Designing a nanobody against HapK

The target is HapK, a REDY-like protein from Hyphomicrobiales.

Target sequence: MHKMYVMYNLKPGVTMEQYRLWSKEIDQRITPGQPGMIRFEIYEMLGSETGGEPFLQIVEDIEVEDFDAWMETTRQQGMAYVESTLPSLIDESSRKIMYGKRIVADLPHGSRPPVPSLGFK

Starting nanobody: QVQLVQSGGGLVQAGGSLRLSCAASVRISDLLAMGWYRQAPGKQRELVADIFRAGLINYADSGKGRFTISRDNAKNTVYLQMNRLKPEDTAVYYCHAVIPEDGFEEAWGQGTQVTVSS

Predicted complex (target, then binder):
């Protein structure tokens, strides 16, 4: 299993409201159902530690069975359609894709402590 | 089944204009997206223009600035206005729709030949 992050800014003139509608109606209806997808979560970034604007507006939090197989899937039917819609939505020059593996700790308690109620997801 | 019936197209001189029409058998306000693809001889089908239910429009670079997609919800019809046509715009043009049924479904029109003579 591989962890993926896809990150980008919106194209100038595209509102977050337009992006949310596309994300809910197109991307999140198609992408999670594709072969090799395990987890697909989309985050609108709200800010930075210093209180300024985030350096990237959207983070896609993805888990796939295998990165190379997933990148091949992006050329198929449903994902080809999703990819064809991106030029109207995002600043492609800002798009970054990374993948990796979880660093797993052998914790005595076996679970994370609860996240404090700070409004973060 | 969603049916898409195309009209328009034909032979035109370079620099000319054509308008393609596509009528849907359902309310197009219920579709997630409608758009146009084209396929030239020996090439893969490629996106030309797309319009989402929310009103966002996407144009491929090949027709950007020359082609305009629009829709008329009352007539259940999407249009592609093609201006300043070039010989490389010669292709079969296909209407496309994305349907909000279980997961991802799409419908295709029958295809309309556009031929641009130099």
């Amino acid at each position: 299993m591989h962890k993926m992050y896809v990150m980008y800014n919106l194209k100038p003139g595209v509102t977050m409201e337009q992006y949310r509608l596309w994300s809910k109606e197109i991307d999140q209806r198609i992408t999670p159902g594709q072969p090799g997808m395990i987890r697909f979560e989309i985050y609108e970034m709200l800010g930075s530690e210093t209180g300024g604007e985030p350096f990237l507006q959207i983070v896609e939090d993805i888990e796939v069975e295998d990165f190379d197989a997933w990148m091949e899937t992006t050329r198929q039917q449903g994902m080809a359609y999703v990819e064809s819609t991106l030029p109207s939505l995002i600043d492609e020059s800002s798009r970054k894709i990374m993948y990796g593996k979880r660093i797993v700790a052998d914790l005595p308690h076996g679970s994370r402590p609860p996240v404090p109620s700070l409004g973060f997801k | 089944q969603v049916q898409l019936v195309q009209s328009g197209g034909g032979l035109v001189q370079a620099g000319g204009s054509l308008r393609l029409s596509c009528a849907a058998s359902v309310r197009i306000s219920d579709l997630l997206a409608m758009g146009w693809y084209r396929q030239a001889p020996g090439k893969q089908r490629e996106l030309v223009a797309d319009i989402f239910r929310a009103g966002l429009i996407n144009y491929a670079d090949s027709g950007k600035g020359r082609f305009t997609i629009s829709r008329d919800n009352a007539k259940n019809t999407v249009y592609l206005q093609m201006n300043r046509l070039k010989p490389e715009d010669t292709a079969v043009y296909y209407c496309h729709a994305v349907i909000p049924e279980d997961g991802f479904e799409e419908a295709w029109g029958q295809g309309t030949q556009v031929t641009v003579s130099s």

The site is mostly helical. One stretch of HapK presents Leu21, Trp22, Ile26 and Ile30 beside the charged Glu25 and Arg29, and another presents Tyr81, Ser84, Thr85, Ser88 and Leu89. Numbering is sequential along each chain and follows no antibody scheme. All structures and outcomes here are computed predictions, not laboratory measurements. Each candidate is built from the current lead and compared with it.

1. The nanobody's CDR3 residue Phe104 rests against target Ile30, Gly78 and Tyr81. What does p.Phe104Val do? Result: The modelled interface is about as good as before, and the starting design remains the lead. Valine contacts target Arg29 and Ile30, which may offset losing Gly78 and Tyr81.

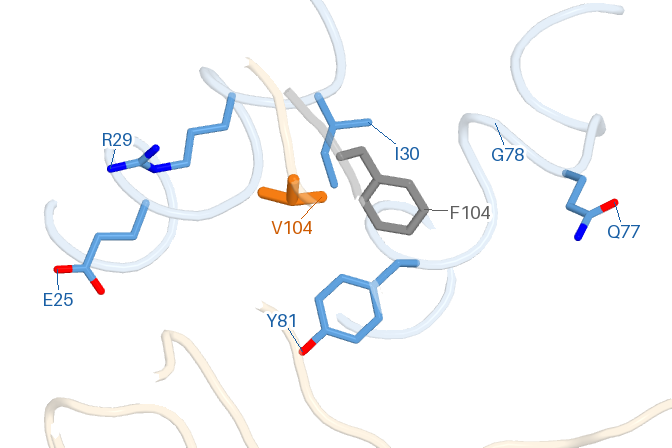
The p.Phe104Val substitution near target Arg29, Ile30 and Tyr81, with the old side chain gray, the new one orange and target residues blue. These views use one predicted model apiece and draw its polar contacts as dashes; the discussion ignores those that don't recur across predictions.

2. Ala33 in CDR1 grazes target Tyr81, while Val98 in CDR3 sits against it. How does p.Ala33Gly with p.Val98Ile fare? Result: The candidate underperforms in silico and is dropped. Its placement is uncertain, so contacts cannot explain why.

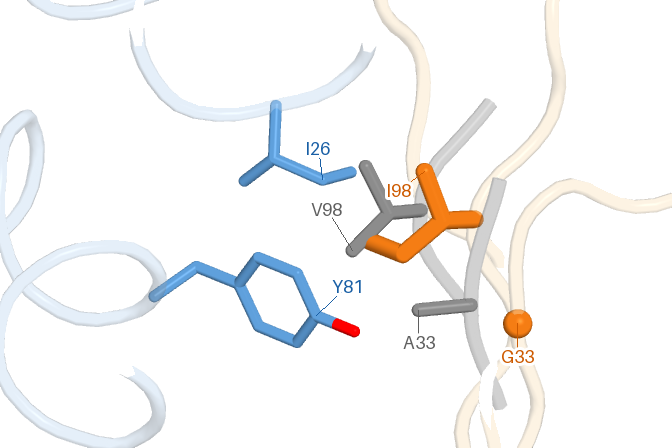
The p.Ala33Gly and p.Val98Ile substitutions beside target Ile26 and Tyr81.

3. Leu56 in CDR2 contacts target Leu89, and Gly103 in CDR3 brushes target Arg29. What follows from p.Leu56Ser and p.Gly103Ala? Result: The pair is predicted to impair binding and is set aside. No reliable structure emerges, though a lost hydrophobic contact or a stiffer CDR3 could be responsible.

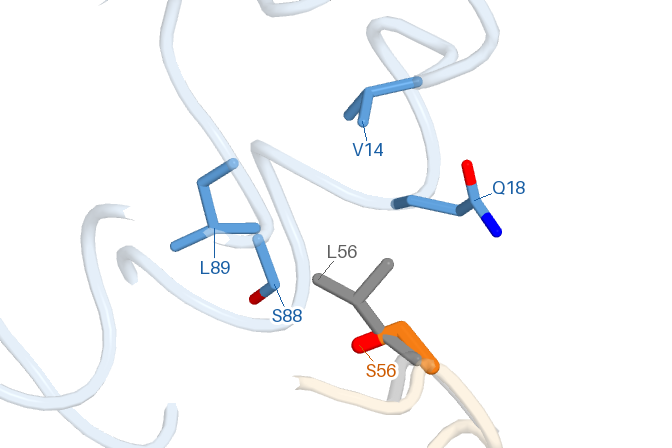
The p.Leu56Ser substitution overlaid on the earlier pose, near target Gln18 and Leu89.

4. Next to nanobody Leu56, which meets target Leu89, Ile57 just reaches target Ser88. What happens with p.Leu56Ile and p.Ile57Phe? Result: The modelled interface deteriorates, and the lead stands. The pose is unresolved, but keeping both positions hydrophobic is apparently not enough.

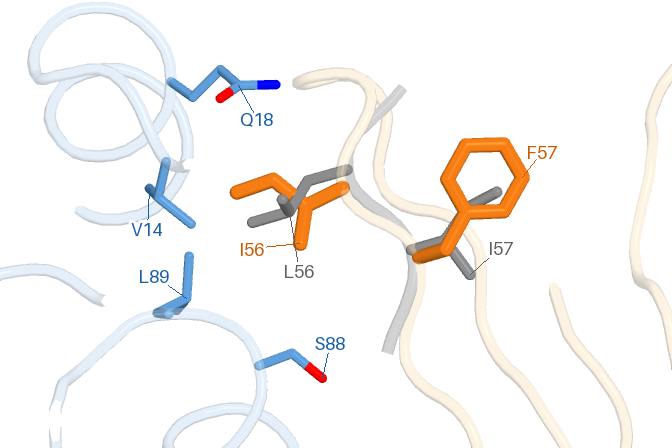
The p.Leu56Ile and p.Ile57Phe substitutions near target Ser88 and Leu89.

5. Pro100 in CDR3 hydrogen-bonds through its backbone to target Arg29. What if p.Pro100Asp joins p.Ala33Gly, which removes the methyl near target Tyr81? Result: Predicted binding is essentially unchanged, and neither substitution is kept. Nanobody Asp100 and Asp61 form salt bridges with target Arg29 and Lys11, respectively, while Gly33 makes no lasting contact. The gains may be cancelled as nanobody Leu56 leaves target Leu89 and nanobody Arg53 approaches the like-charged Arg29.

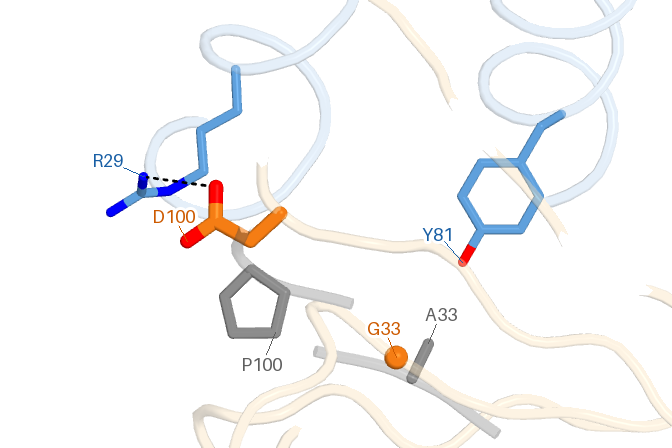
The p.Pro100Asp and p.Ala33Gly substitutions with target Arg29 and Tyr81.

6. What does p.Phe104Tyr do by adding a hydroxyl to the ring facing target Ile30, Gly78 and Tyr81? Result: The candidate roughly ties in silico, leaving the lead in place. Tyrosine may preserve the ring's packing, but the pose is too doubtful to tell.

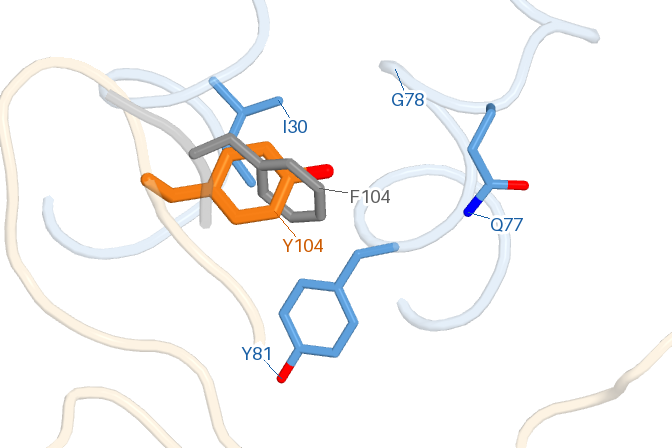
The p.Phe104Tyr substitution among target Ile30, Gln77, Gly78 and Tyr81.

7. Phe52 in CDR2 lies against target Trp22 and Thr85. How does p.Phe52Leu compare? Result: The modelled interface improves, and this candidate becomes the current lead. Leucine keeps target Trp22 and exchanges Thr85 for Ile26, while nanobody Phe104 adds target Gln77. A smaller, branched side chain probably fits this hydrophobic patch better.

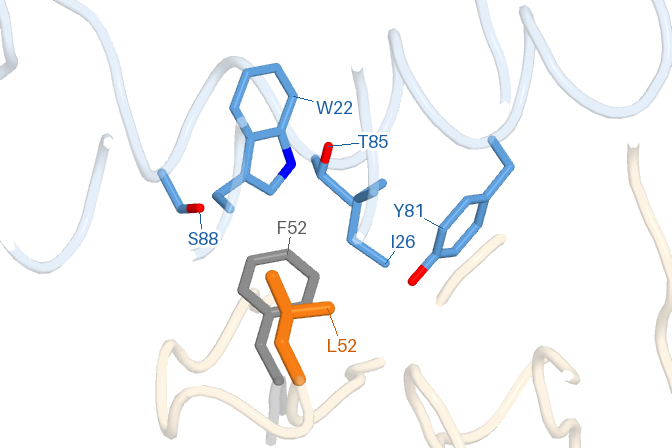
The p.Phe52Leu substitution near target Trp22, Ile26 and Thr85.

8. Leu32 in CDR1 now leans on target Arg29. What is the effect of p.Leu32Asn? Result: It is predicted to impair binding, so the lead is unchanged. Asparagine hydrogen-bonds to the backbone of target Glu25, but nanobody Asn58 loses its hydrogen bond to target Ser88. The new bond may not repay that loss and the missing leucine contact.

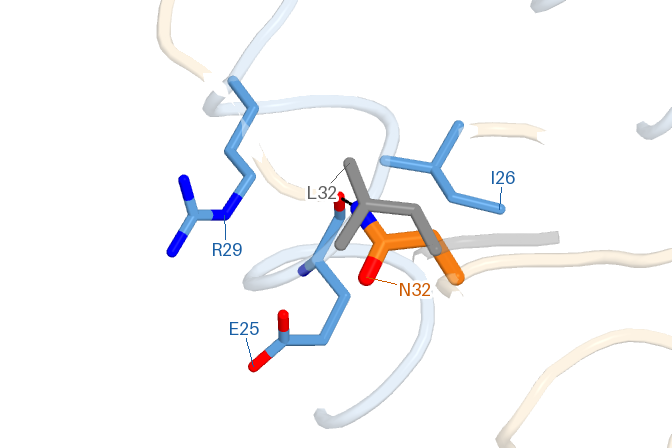
The p.Leu32Asn substitution beside target Glu25, Ile26 and Arg29.

9. Nanobody Leu52 touches target Trp22 and Ile26, and nanobody Val98 touches target Tyr81. What comes of p.Leu52Tyr with p.Val98Asn? Result: The modelled interface deteriorates sharply, and both are discarded. With no dependable pose, bulk at 52 and polarity at 98 are both possible causes.

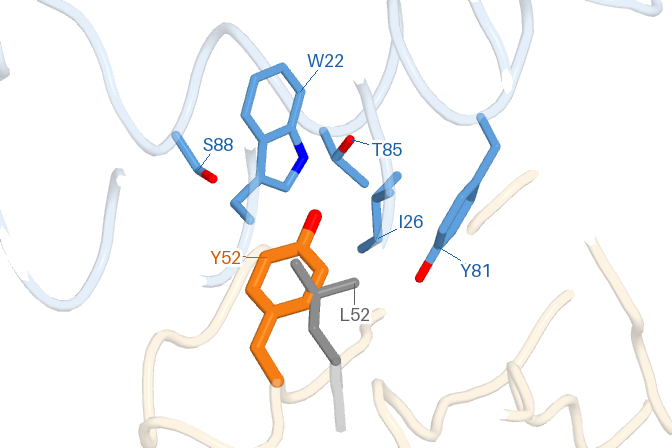
The p.Leu52Tyr substitution near target Trp22, Ile26 and Tyr81.

10. Nanobody Phe104 now spans target Ile30, Gln77, Gly78 and Tyr81. How does p.Phe104Gln perform? Result: It underperforms badly in silico and is rejected. Its placement is unclear, but since valine and tyrosine are tolerated in the starting design, the likely problem is an amide on a largely nonpolar patch.

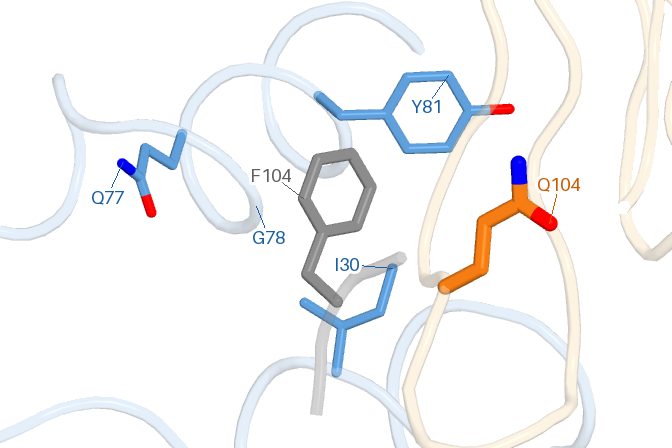
The p.Phe104Gln substitution overlaid on the earlier pose, near target Ile30 and Tyr81.

11. In CDR3, Val98 contacts target Tyr81, and Pro100 now only skims target Arg29. What do p.Val98Met and p.Pro100Arg bring? Result: Together they are predicted to impair binding severely, and the lead stays. The structure is unreliable, although methionine could crowd Tyr81 and arginine could repel Arg29.

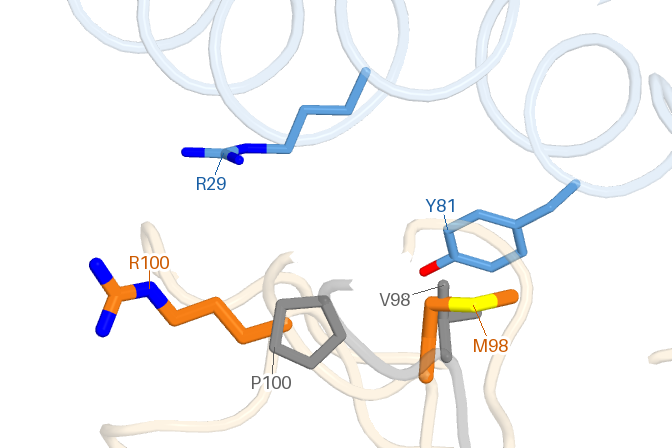
The p.Val98Met and p.Pro100Arg substitutions with target Arg29 and Tyr81.

12. Asn58 in CDR2 hydrogen-bonds to target Ser88, and His96 in CDR3 rests on target Tyr81. What about p.Asn58Thr with p.His96Trp? Result: The modelled interface deteriorates greatly, so neither is retained. Tryptophan may be too large here, but there is no trustworthy pose, and the two effects cannot be separated.

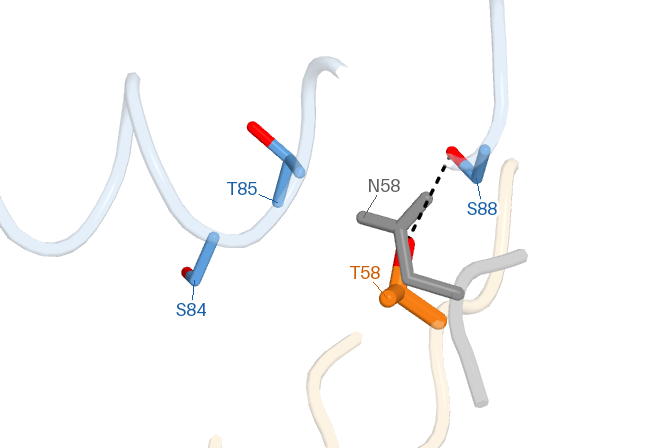
The p.Asn58Thr substitution near target Ser84, Thr85 and Ser88.

13. Nanobody Ile57 has no persistent target contact, and Pro100 lies at the edge of target Arg29. How do p.Ile57Lys and p.Pro100Leu fare? Result: The candidate outperforms the lead in silico, and both carry forward. Leu100 settles against target Arg29 and Ile30, while Lys57 remains unengaged. The added nonpolar contact may outweigh lost hydrogen bonds to target Tyr81 and Ser88, though neither substitution is tested alone.

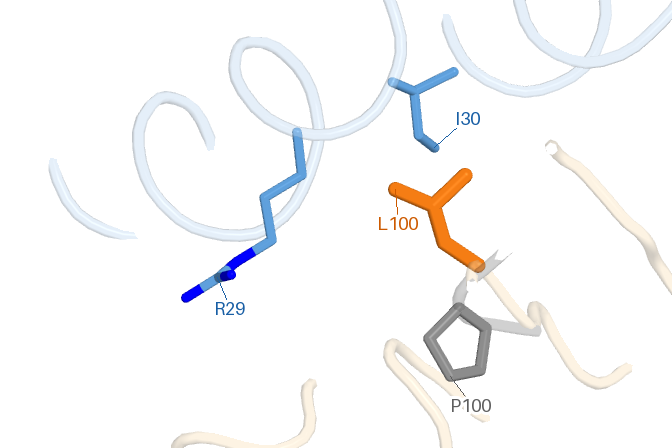
The p.Pro100Leu substitution by target Arg29 and Ile30, with the old binder overlaid on the new pose.

14. Ala54 in CDR2 touches target Leu21. What changes with p.Ala54Lys? Result: It is predicted to improve binding and joins the lead. Lysine keeps the Leu21 contact and forms a salt bridge with target Glu25, while nanobody Leu56 gains target Trp22. A hydrocarbon stem with a positive tip seems well matched to neighbouring nonpolar and acidic residues.

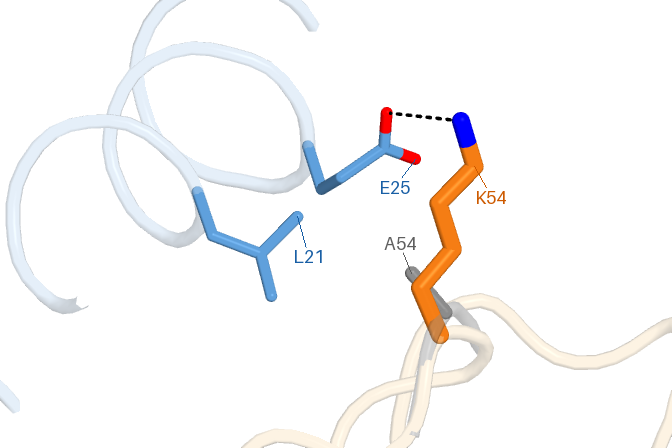
The p.Ala54Lys substitution beside target Leu21 and Glu25.

15. Nanobody Ala33 lightly contacts target Ile26 and Tyr81, while nanobody Phe104 still covers target Ile30, Gln77, Gly78 and Tyr81. What if p.Ala33Phe accompanies p.Phe104Asn? Result: The pair underperforms by a wide margin in silico and is dropped. No clear pose emerges. The amide at 104 echoes candidate 10, but crowding at 33 may also matter.

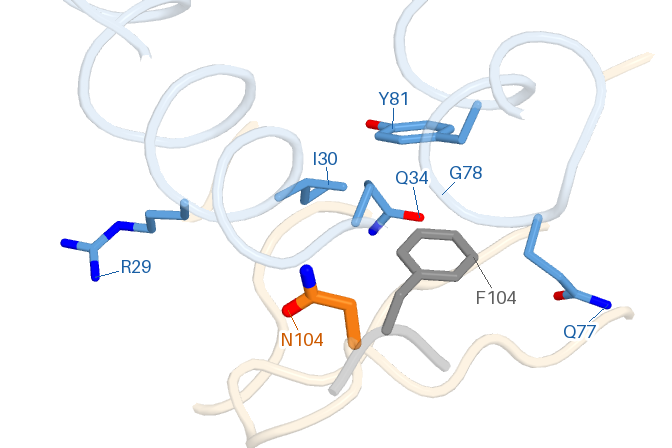
The p.Phe104Asn substitution overlaid on the earlier pose, near target Ile30, Gln77 and Tyr81.

16. Nanobody Leu32 now contacts target Ile26, Arg29 and Ile30, while nanobody Asn58 scarcely reaches target Ser88 and Leu89. What follows from p.Leu32Asn with p.Asn58Leu? Result: The modelled interface improves greatly, and both enter the lead. Asn32 only brushes the target, but Leu58 lies along target Thr85, Ser88 and Leu89. Nanobody Leu47 and Asp50 gain contacts with target Ser84 and Tyr81, respectively, and the backbone of nanobody Tyr59 hydrogen-bonds to Ser88. Candidate 8 suggests that packing by Leu58 is the likelier cause, although that test of Asn32 uses a different lead.

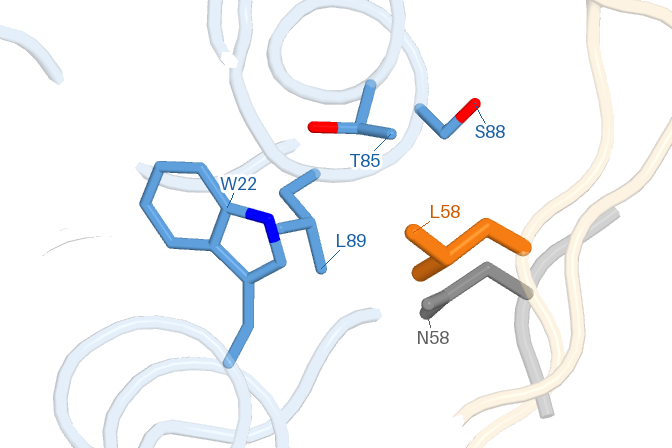
The p.Asn58Leu substitution near target Thr85, Ser88 and Leu89.

17. Nanobody Leu52 still sits against target Trp22 and Ile26. What does p.Leu52Arg do? Result: It is predicted to impair binding strongly and is not adopted. Arginine keeps Ile26 but loses Trp22, and both the salt bridge from nanobody Lys54 and the hydrogen bond from nanobody Tyr59 disappear. A long, charged side chain on this hydrophobic patch probably unsettles CDR2.

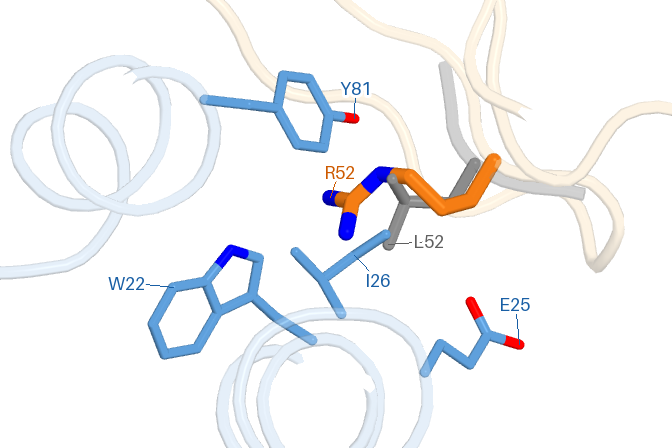
The p.Leu52Arg substitution near target Trp22, Glu25 and Ile26.

18. Nanobody Leu56 now nestles against target Gln18, Leu21 and Trp22. How does p.Leu56Glu compare? Result: The candidate underperforms in silico, so leucine stays. Glutamate hydrogen-bonds to Gln18 and keeps Leu21 but gives up Trp22, and contacts with target Ser84 and Ser88 are lost elsewhere. The polar bond seems a poor exchange for that packing.

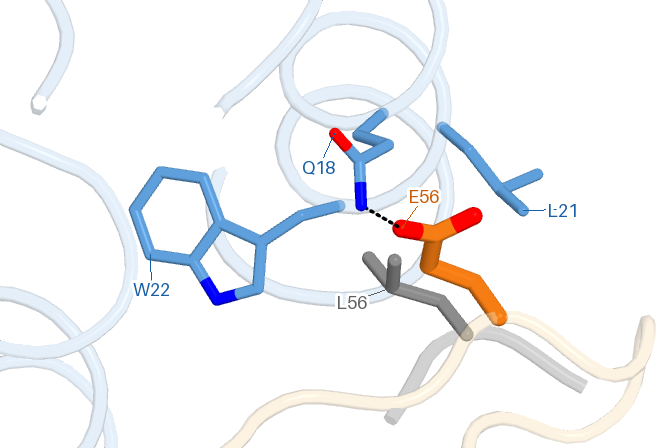
The p.Leu56Glu substitution beside target Gln18, Leu21 and Trp22.

The best design overall is candidate 16, which carries p.Leu32Asn, p.Phe52Leu, p.Ala54Lys, p.Ile57Lys, p.Asn58Leu and p.Pro100Leu. It far outperforms the starting nanobody in silico, and its interface is predicted with confidence.

Final nanobody: QVQLVQSGGGLVQAGGSLRLSCAASVRISDLNAMGWYRQAPGKQRELVADILRKGLKLYADSGKGRFTISRDNAKNTVYLQMNRLKPEDTAVYYCHAVILEDGFEEAWGQGTQVTVSS

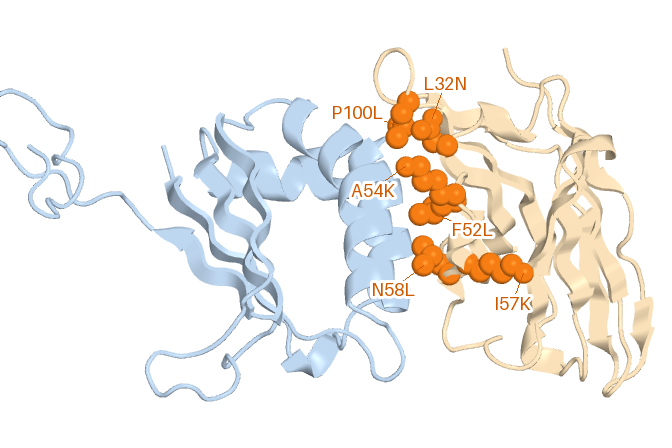
The whole final complex, with the target pale blue, the nanobody pale orange and side chains that differ from the start as orange spheres.

Against HapK, the predictions favor a mainly hydrophobic interface carried by CDR2 and CDR3. In CDR2, that means leucine at 52 against target Trp22 and Ile26, at 56 against target Gln18, Leu21 and Trp22, and at 58 against target Thr85, Ser88 and Leu89. Lysine at 54 complements target Glu25. In CDR3, the favored design places Leu100 against target Arg29 and Ile30 and keeps a largely nonpolar side chain at 104.

It also retains nanobody Asp50, His96 and Val98 around target Tyr81. Every candidate that alters 96 or 98 underperforms in silico, though always alongside another substitution. From the framework, Tyr37 and Leu47 meet target Ser84, and Asp61 pairs with target Lys11.

The predictions argue against arginine at 52, glutamate at 56 and an amide at 104. On this surface, they favor a new polar contact when it adds to the hydrophobic packing already there, and give little reason to trade that packing away for one.